Redesigning a minibinder for a phospholipid/glycerol acyltransferase

The target is a phospholipid/glycerol acyltransferase from Cytophagales.

Target sequence: MEALYIWWFKSKGWKIIGDIDPGLKKAMIAVAPHWKSEDFFVGLASRALLKRRISFFGKAELFKPPFGFIFRALGGIPVDRTRKGNLVEQQIYTIKGLDEALISLAPEGTRKDVGRLRSGFYYIAVGAEMPIIRVGFDYERKEVLIAEPFYPSGDFKKDMMTYFVPFYERIGGPQKSWIARYREGIFDH

Starting binder: GLEEIIEMLEEMLEHTKSPRIRALLIEAIRRLRKRYQEIVENGEDDDDEDEELIMRAAAVIAAAANQ

This is the structural model for those sequences.
């Protein structure tokens, strides 16, 4: 049923390294680097092979006909981005109302090189009291690397330096300007 | 790149019987081929505007796999 893009994944030499604890009901799954169109297909294959329902927040426009039913079936959750200052709170509220919530996003927010990560994912995880799982797509090694979860301390800068920088600097692929800037102590430009 | 995505969509189309899913596959292929041609002719890199195009292609492939 999911054979074609799983077959593609395996035929290109991709492997998943690590796993998600079957008992873990809620987590923020941070995926980086996000720079290739194939990222969505690597992600589809990964979620199928992990056999977990992994959700994502998306613009309301994605859920309109004719594609909307597919995005809902893939675990998409519409968000109202017209409400300024409340997006993170809306997402926390939604997560707390779910029995299971494995939420994926790309903290870079774009497929272009960025000088800092968008921090919303971090504060969603803090507010929802759930761990963060780092996932790396390494196109040089053809590996989807899944790190052990960690619970955010509430100190974004500390957790980025402790968990994010060391993990993502080893992932093959594009320049990751946010890593260099974070090492220099620059978190807000 | 986009070529691989187009090839995957075309393969799914050959194995998809649902008229609704076939129509979505055809439309996704048409949009990606148009964008691919623009990238080649203009020397452009793909960008954030292509994000929704690629997401919709991936979604249709996932839907077709569930038929």
């Amino acid at each position: 049923m999911e054979a074609l893009y799983i077959w593609w994944f395996k035929s290109k030499g991709w492997k998943i390294i690590g796993d998600i604890d079957p008992g873990l009901k809620k987590a923020m799954i941070a995926v980086a680097p996000h720079w290739k169109s194939e990222d969505f297909f690597v992600g589809l294959a990964s979620r199928a092979l992990l056999k977990r329902r992994i959700s994502f927040f998306g613009k309301a426009e994605l859920f309109k006909p004719p594609f909307g039913f597919i995005f809902r079936a893939l675990g998409g959750i519409p968000v109202d981005r017209t409400r300024k200052g409340n997006l993170v709170e809306q997402q926390i509220y939604t997560i707390k109302g779910l029995d299971e919530a494995l939420i994926s996003l790309a903290p870079e927010g774009t497929r272009k090189d960025v000088g800092r990560l968008r921090s919303g994912f971090y504060y969603i995880a803090v507010g929802a009291e759930m761990p963060i799982i780092r996932v790396g797509f390494d196109y040089e090694r053809k590996e989807v690397l899944i790190a052990e979860p960690f619970y955010p301390s509430g100190d974004f800068k500390k957790d980025m330096m402790t968990y994010f920088v060391p993990f993502y600097e080893r992932i093959g692929g594009p320049q990751k300007s946010w890593i260099a800037r974070y090492r220099e102590g620059i978190f807000d430009h | 790149g986009l070529e691989e995505i187009i090839e995957m969509l075309e393969e799914m189309l050959e194995h998809t019987k649902s008229p609704r899913i076939r129509a979505l596959l055809i439309e996704a292929i048409r949009r990606l081929r148009k964008r691919y041609q623009e990238i080649v002719e203009n020397g452009e890199d793909d960008d954030d505007e292509d994000e929704e195009l690629i997401m919709r292609a991936a979604a249709v492939i996932a839907a077709a796999a569930n038929q």

All structures and changes in binding described here come from computation, not measurement.

The first mutant, I5L/M55F, is predicted to be damaging. In the starting binder, Ile5 in helix 1 rests against the target's Ser37 and Phe41, and Met55 in helix 3 against its Phe40 and Phe71. A rigid ring may fit there less easily than flexible methionine, but the mutant cannot be placed reliably and either substitution could be responsible.

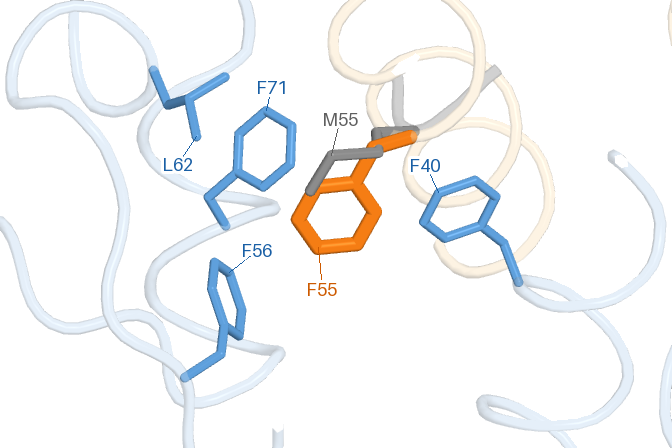
M55F near target Phe40, Phe56, Leu62 and Phe71, with the old side chain gray, the new one orange and target residues blue. These views use one predicted model apiece and draw its polar contacts as dashes; a bond that most other predictions lack is treated as absent in the text.

E4D/I54V underperforms in silico. Both substitutions shorten a binder side chain: Glu4 forms a salt bridge with the target's Lys12, and Ile54 meets its Ser37 and Phe40. Lost reach is a plausible cause, though the mutant's position is too uncertain to tell.

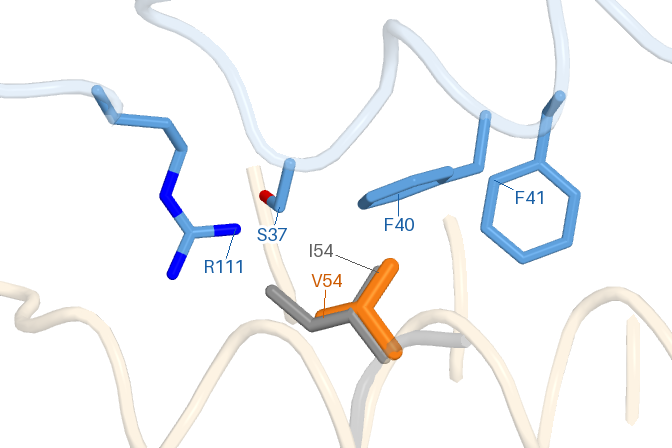
I54V with target Ser37, Phe40, Phe41 and Arg111.

I21K/Q67I is predicted to be severely damaging. The binder's Ile21 only grazes target Phe69, and its terminal Gln67 has no consistent partner. With no dependable model of the new complex, these sparse contacts leave the large drop unexplained.

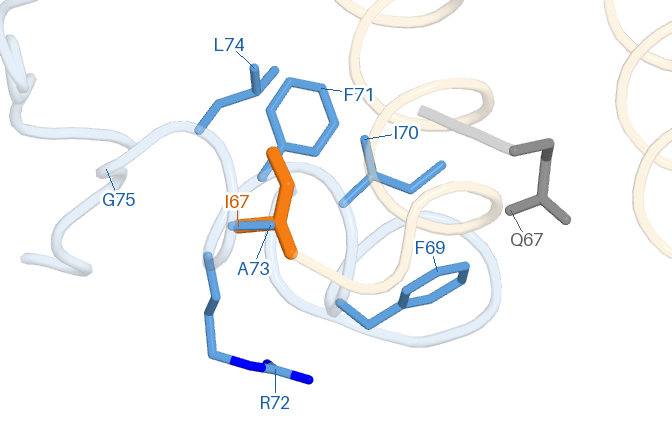
Q67I, laid onto the earlier design's pose, beside target residues Phe69 through Gly75.

E11W underperforms in silico. The binder's Glu11 lies against target Leu4, which might seem a good neighbor for tryptophan. The ring may be too bulky, but no trustworthy pose emerges to confirm that.

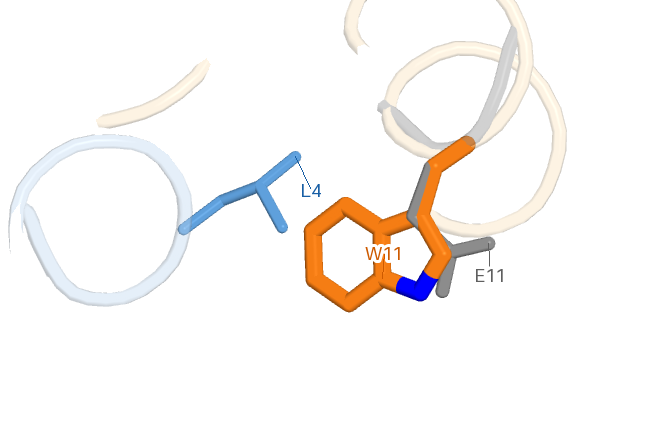
E11W, laid onto the earlier design's pose, next to target Leu4.

For E11D/V60I, the predicted effect is damaging. It shortens the binder side chain beside target Leu4 and enlarges the one touching target Phe67. The new contacts cannot be resolved, so even these conservative substitutions leave the cause open.

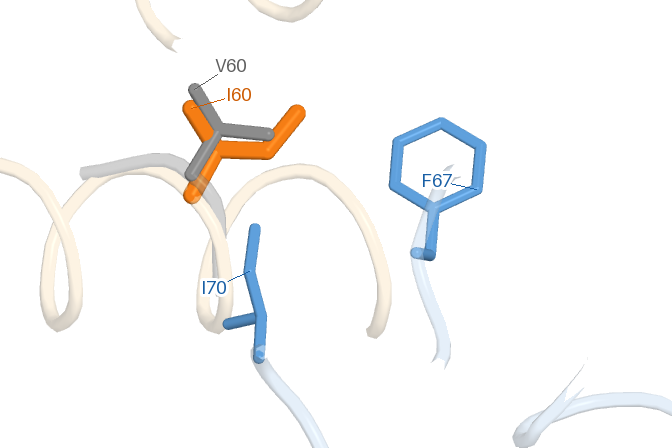
V60I with target Phe67 and Ile70.

I54E/R56I is predicted to be advantageous and becomes the best design so far. The binder's Glu54 keeps isoleucine's contacts with target Ser37 and Phe40 and adds a salt bridge to Arg111. Ile56 meets target Phe67 and Phe71 as arginine did, but without bringing a charge to those rings. Binder Glu27, Ala28 and Arg31 also reach Phe67, while helix 1 loosens its hold. Both substitutions make chemical sense, and their contributions cannot be separated.

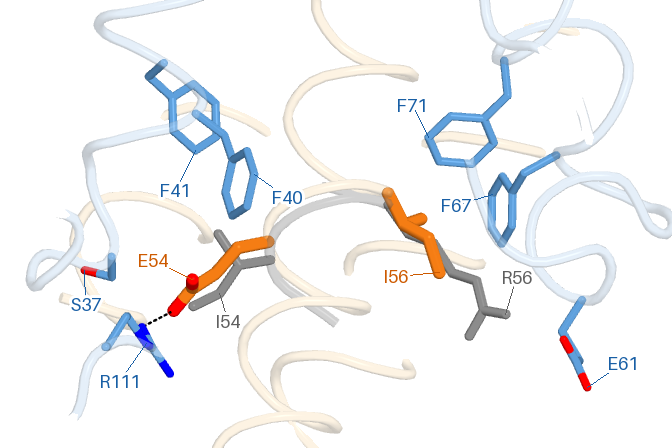
I54E/R56I among target Ser37, Phe40, Phe41, Glu61, Phe67, Phe71 and Arg111.

On this design, A58N underperforms in silico. The binder's Ala58 touches target Phe41, and asparagine adds Phe40, though its amide gains no hydrogen bond. Elsewhere, binder Ile5 and Met12 lose their contacts with target Phe41 and Leu4. These shifts do not clearly explain the decline.

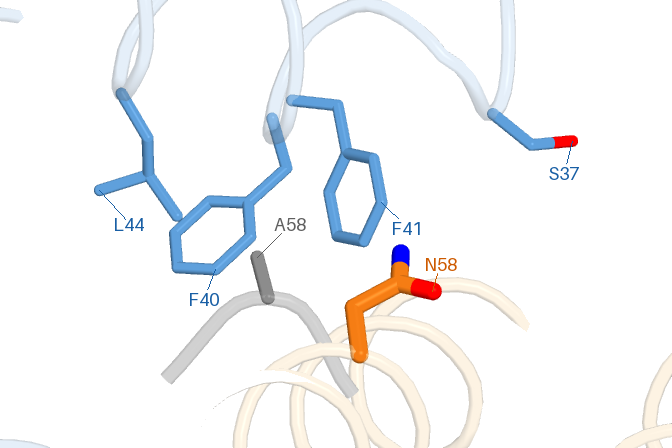
A58N with target Ser37, Phe40, Phe41 and Leu44.

S18N/L24A outperforms the best design so far in silico and replaces it. Binder position 18, in a loop, stays clear of the target. In helix 2, Leu24 touches the target's Pro66, Phe67, Phe69 and Ile70, whereas alanine keeps only Pro66 and Phe67. Binder Ile21 now settles against Phe69 and Glu27 against Pro66, as helix 1 loses contact with Phe41. The smaller side chain may let helix 2 sit closer, although S18N could contribute too.

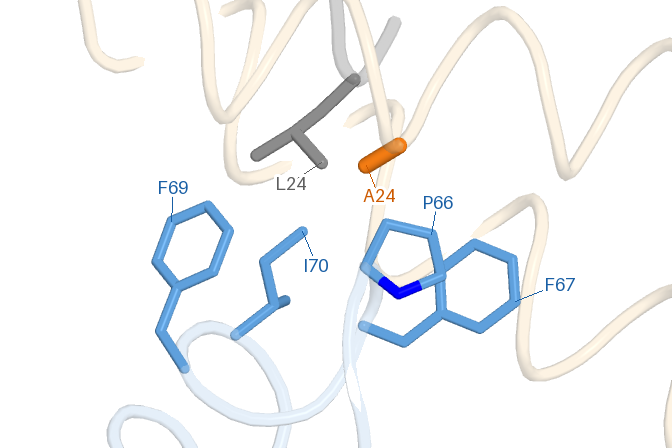
L24A facing target Pro66, Phe67, Phe69 and Ile70.

E51D is predicted to be tolerated, with no clear gain, and is not kept. The binder's Glu51 hydrogen-bonds to target His34 and forms a salt bridge with Arg111. The shorter aspartate keeps the His34 bond, gives up Arg111 and touches Phe40. That salt bridge seems dispensable, perhaps because other binder acids lie near Arg111.

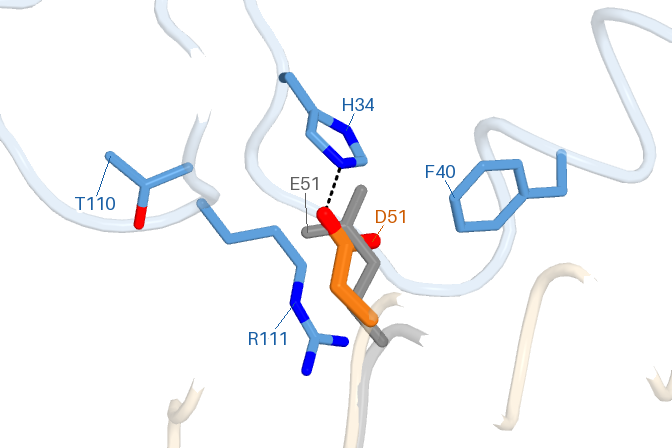
E51D with target His34, Phe40, Thr110 and Arg111.

D47E/E51G underperforms in silico. Binder position 47 keeps its backbone hydrogen bond to target Arg111 but loses its salt bridge there. Gly51 gives up both the His34 hydrogen bond and its own bridge to Arg111, and binder Glu54 stops bonding to target Ser37. Thinning this polar network probably hurts, and glycine may also weaken helix 3.

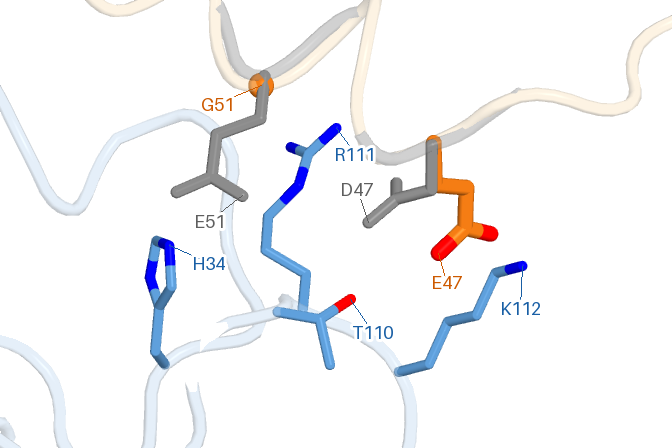
D47E/E51G beside target His34, Thr110, Arg111 and Lys112.

The prediction for D50E/E54P is heavily damaging, and the mutant has no reliable pose. The binder's Asp50 only brushes target Arg111, but Glu54 forms a salt bridge with it and a hydrogen bond with Ser37. Proline can do neither and tends to break helices, making it the likelier culprit.

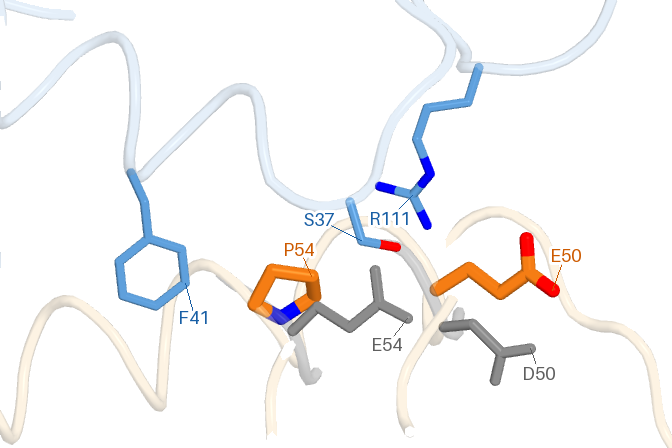
D50E/E54P near target Ser37, Phe41 and Arg111.

A59V/N66W underperforms in silico. The binder's Ala59 touches target Phe71, and valine extends this to Phe40, Ile70 and Leu74. Trp66 stays against target Met1 but loses asparagine's hydrogen bond to its backbone. That loss, or crowding by a branched residue less suited to helices, may outweigh the added hydrophobic contact.

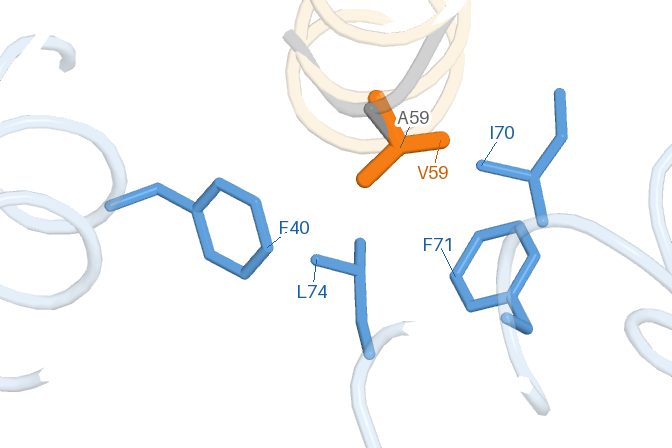
A59V among target Phe40, Ile70, Phe71 and Leu74.

I21M/A28T is predicted to be tolerated, leaving the best design so far in place. Binder position 21 trades target Phe69 for Ile70, and Thr28 makes fainter contact with Phe67 than alanine does. Exchanging one hydrophobic partner for another may be roughly neutral.

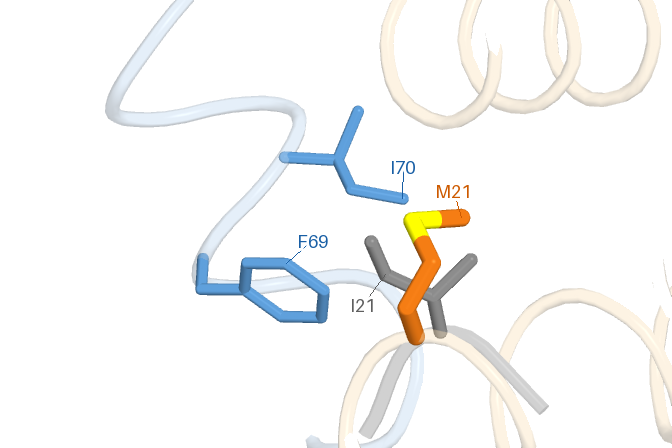
I21M with target Phe69 and Ile70.

E51K/E52L is predicted to be damaging. The binder's Glu51 and Glu52 form salt bridges with target Arg111 and Lys59, and both are lost. Lys51 hydrogen-bonds to the backbone of target Gly109 instead of to His34, and Leu52 finds Leu62. These gains apparently cannot offset removing acids and adding a positive charge beside a basic surface.

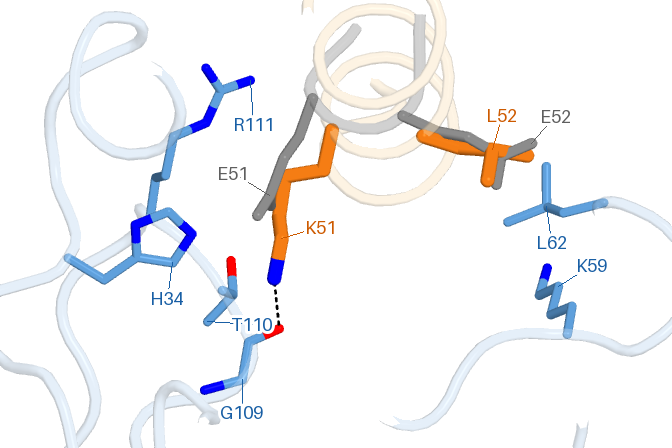
E51K/E52L with target His34, Lys59, Leu62, Gly109, Thr110 and Arg111.

A58N, now made on the design carrying S18N/L24A, outperforms it in silico and becomes the best design so far. The binder's Asn58 keeps alanine's contacts with target Phe40 and Phe41, and this time its amide hydrogen-bonds to Ser37. Binder Glu51 shifts its hydrogen bonding from target His34 to Thr110 and the Arg111 backbone, while binder Asp47 lets go of Arg111. The reversal suggests that asparagine pays off here when the pose gives it a polar partner.

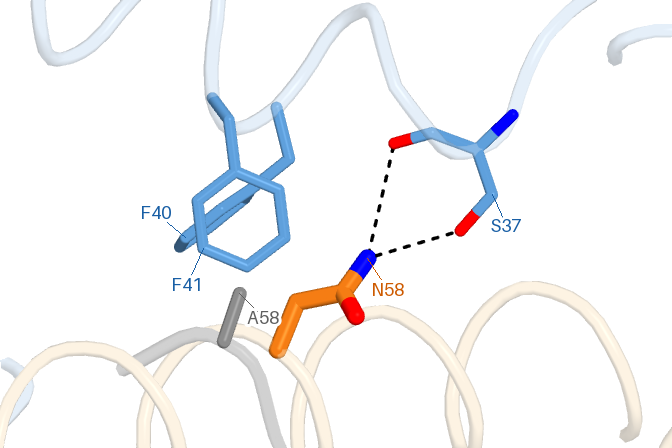
A58N with target Ser37, Phe40 and Phe41.

E52S/M55K underperforms by a wide margin in silico. The binder's Ser52 loses the salt bridge to target Lys59. Lys55 hardly reaches target Phe71 and leaves Phe40, both of which methionine covers. The bonds from binder Asn58 to Ser37 and Glu51 to the Arg111 side chain also disappear. A charge facing the aromatic patch is probably costly, though the lost acid may share the blame.

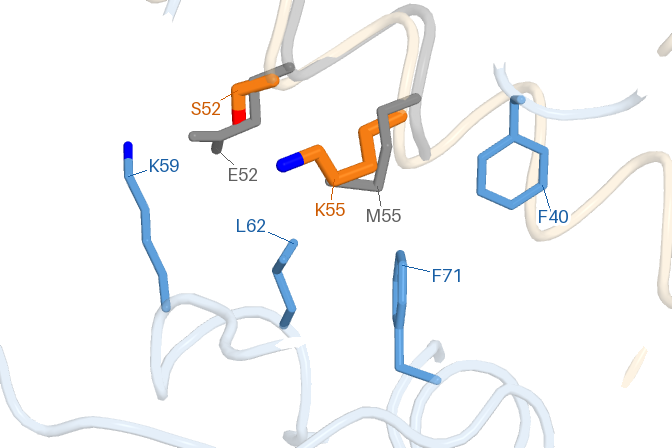
E52S/M55K with target Phe40, Lys59, Leu62 and Phe71.

D47E alone is predicted to be tolerated and is not carried forward. The binder's Asp47 now forms a salt bridge with target Lys112, and glutamate does the same, so either length of acid appears to serve.

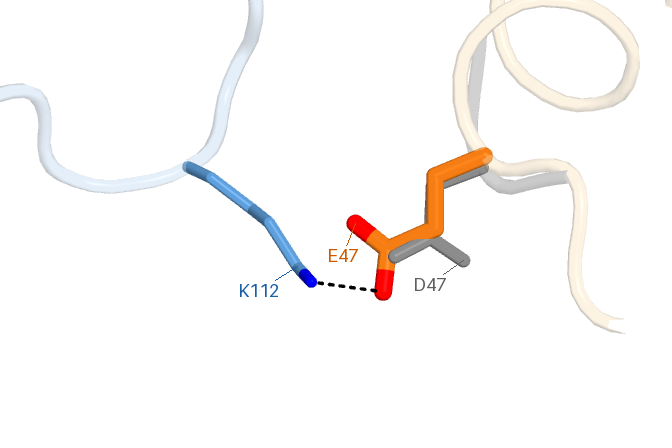
D47E next to target Lys112.

The best design overall carries S18N, L24A, I54E, R56I and A58N. It far outperforms the starting binder in silico, and its interface is predicted with confidence.

Final binder: GLEEIIEMLEEMLEHTKNPRIRAALIEAIRRLRKRYQEIVENGEDDDDEDEELEMIANAVIAAAANQ

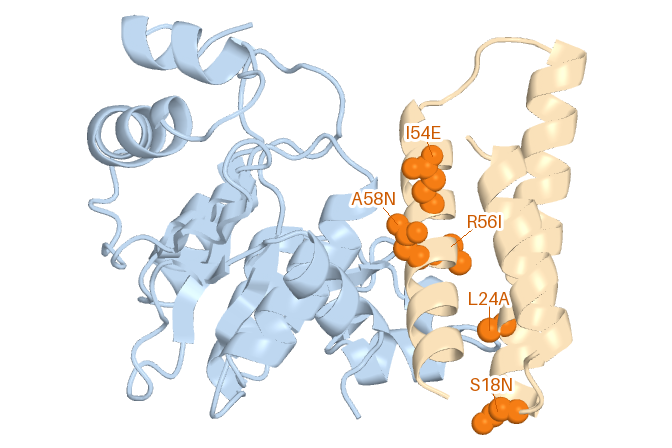
The final complex, with the target pale blue, the binder pale orange and side chains that differ from the start as orange spheres.

For this target, the predictions favor hydrophobic cover over its phenylalanines, mostly from helix 3. The binder's Met55, Ile56, Ala59 and Val60 lie against target Phe40, Phe67 and Phe71, and Ala63 meets Ile70. Helix 2 adds Ala24 and Ala28 against Phe67 and Ile21 against Phe69, while helix 1 makes no notable contact in the final model.

Around that patch, the predictions favor acids at binder positions 47, 51, 52 and 54, facing the target's Lys112, Arg111 and Lys59. Aspartate and glutamate both serve at 47 and 51. Asparagine suits binder position 58, provided it can reach target Ser37.

The predictions disfavor tryptophan at binder position 11. Judging from paired substitutions, and so less certainly, they also argue against lysine at 21, 51 or 55, glycine or proline within helix 3, removing the acid at 52, and enlarging residues 55, 59 or 60.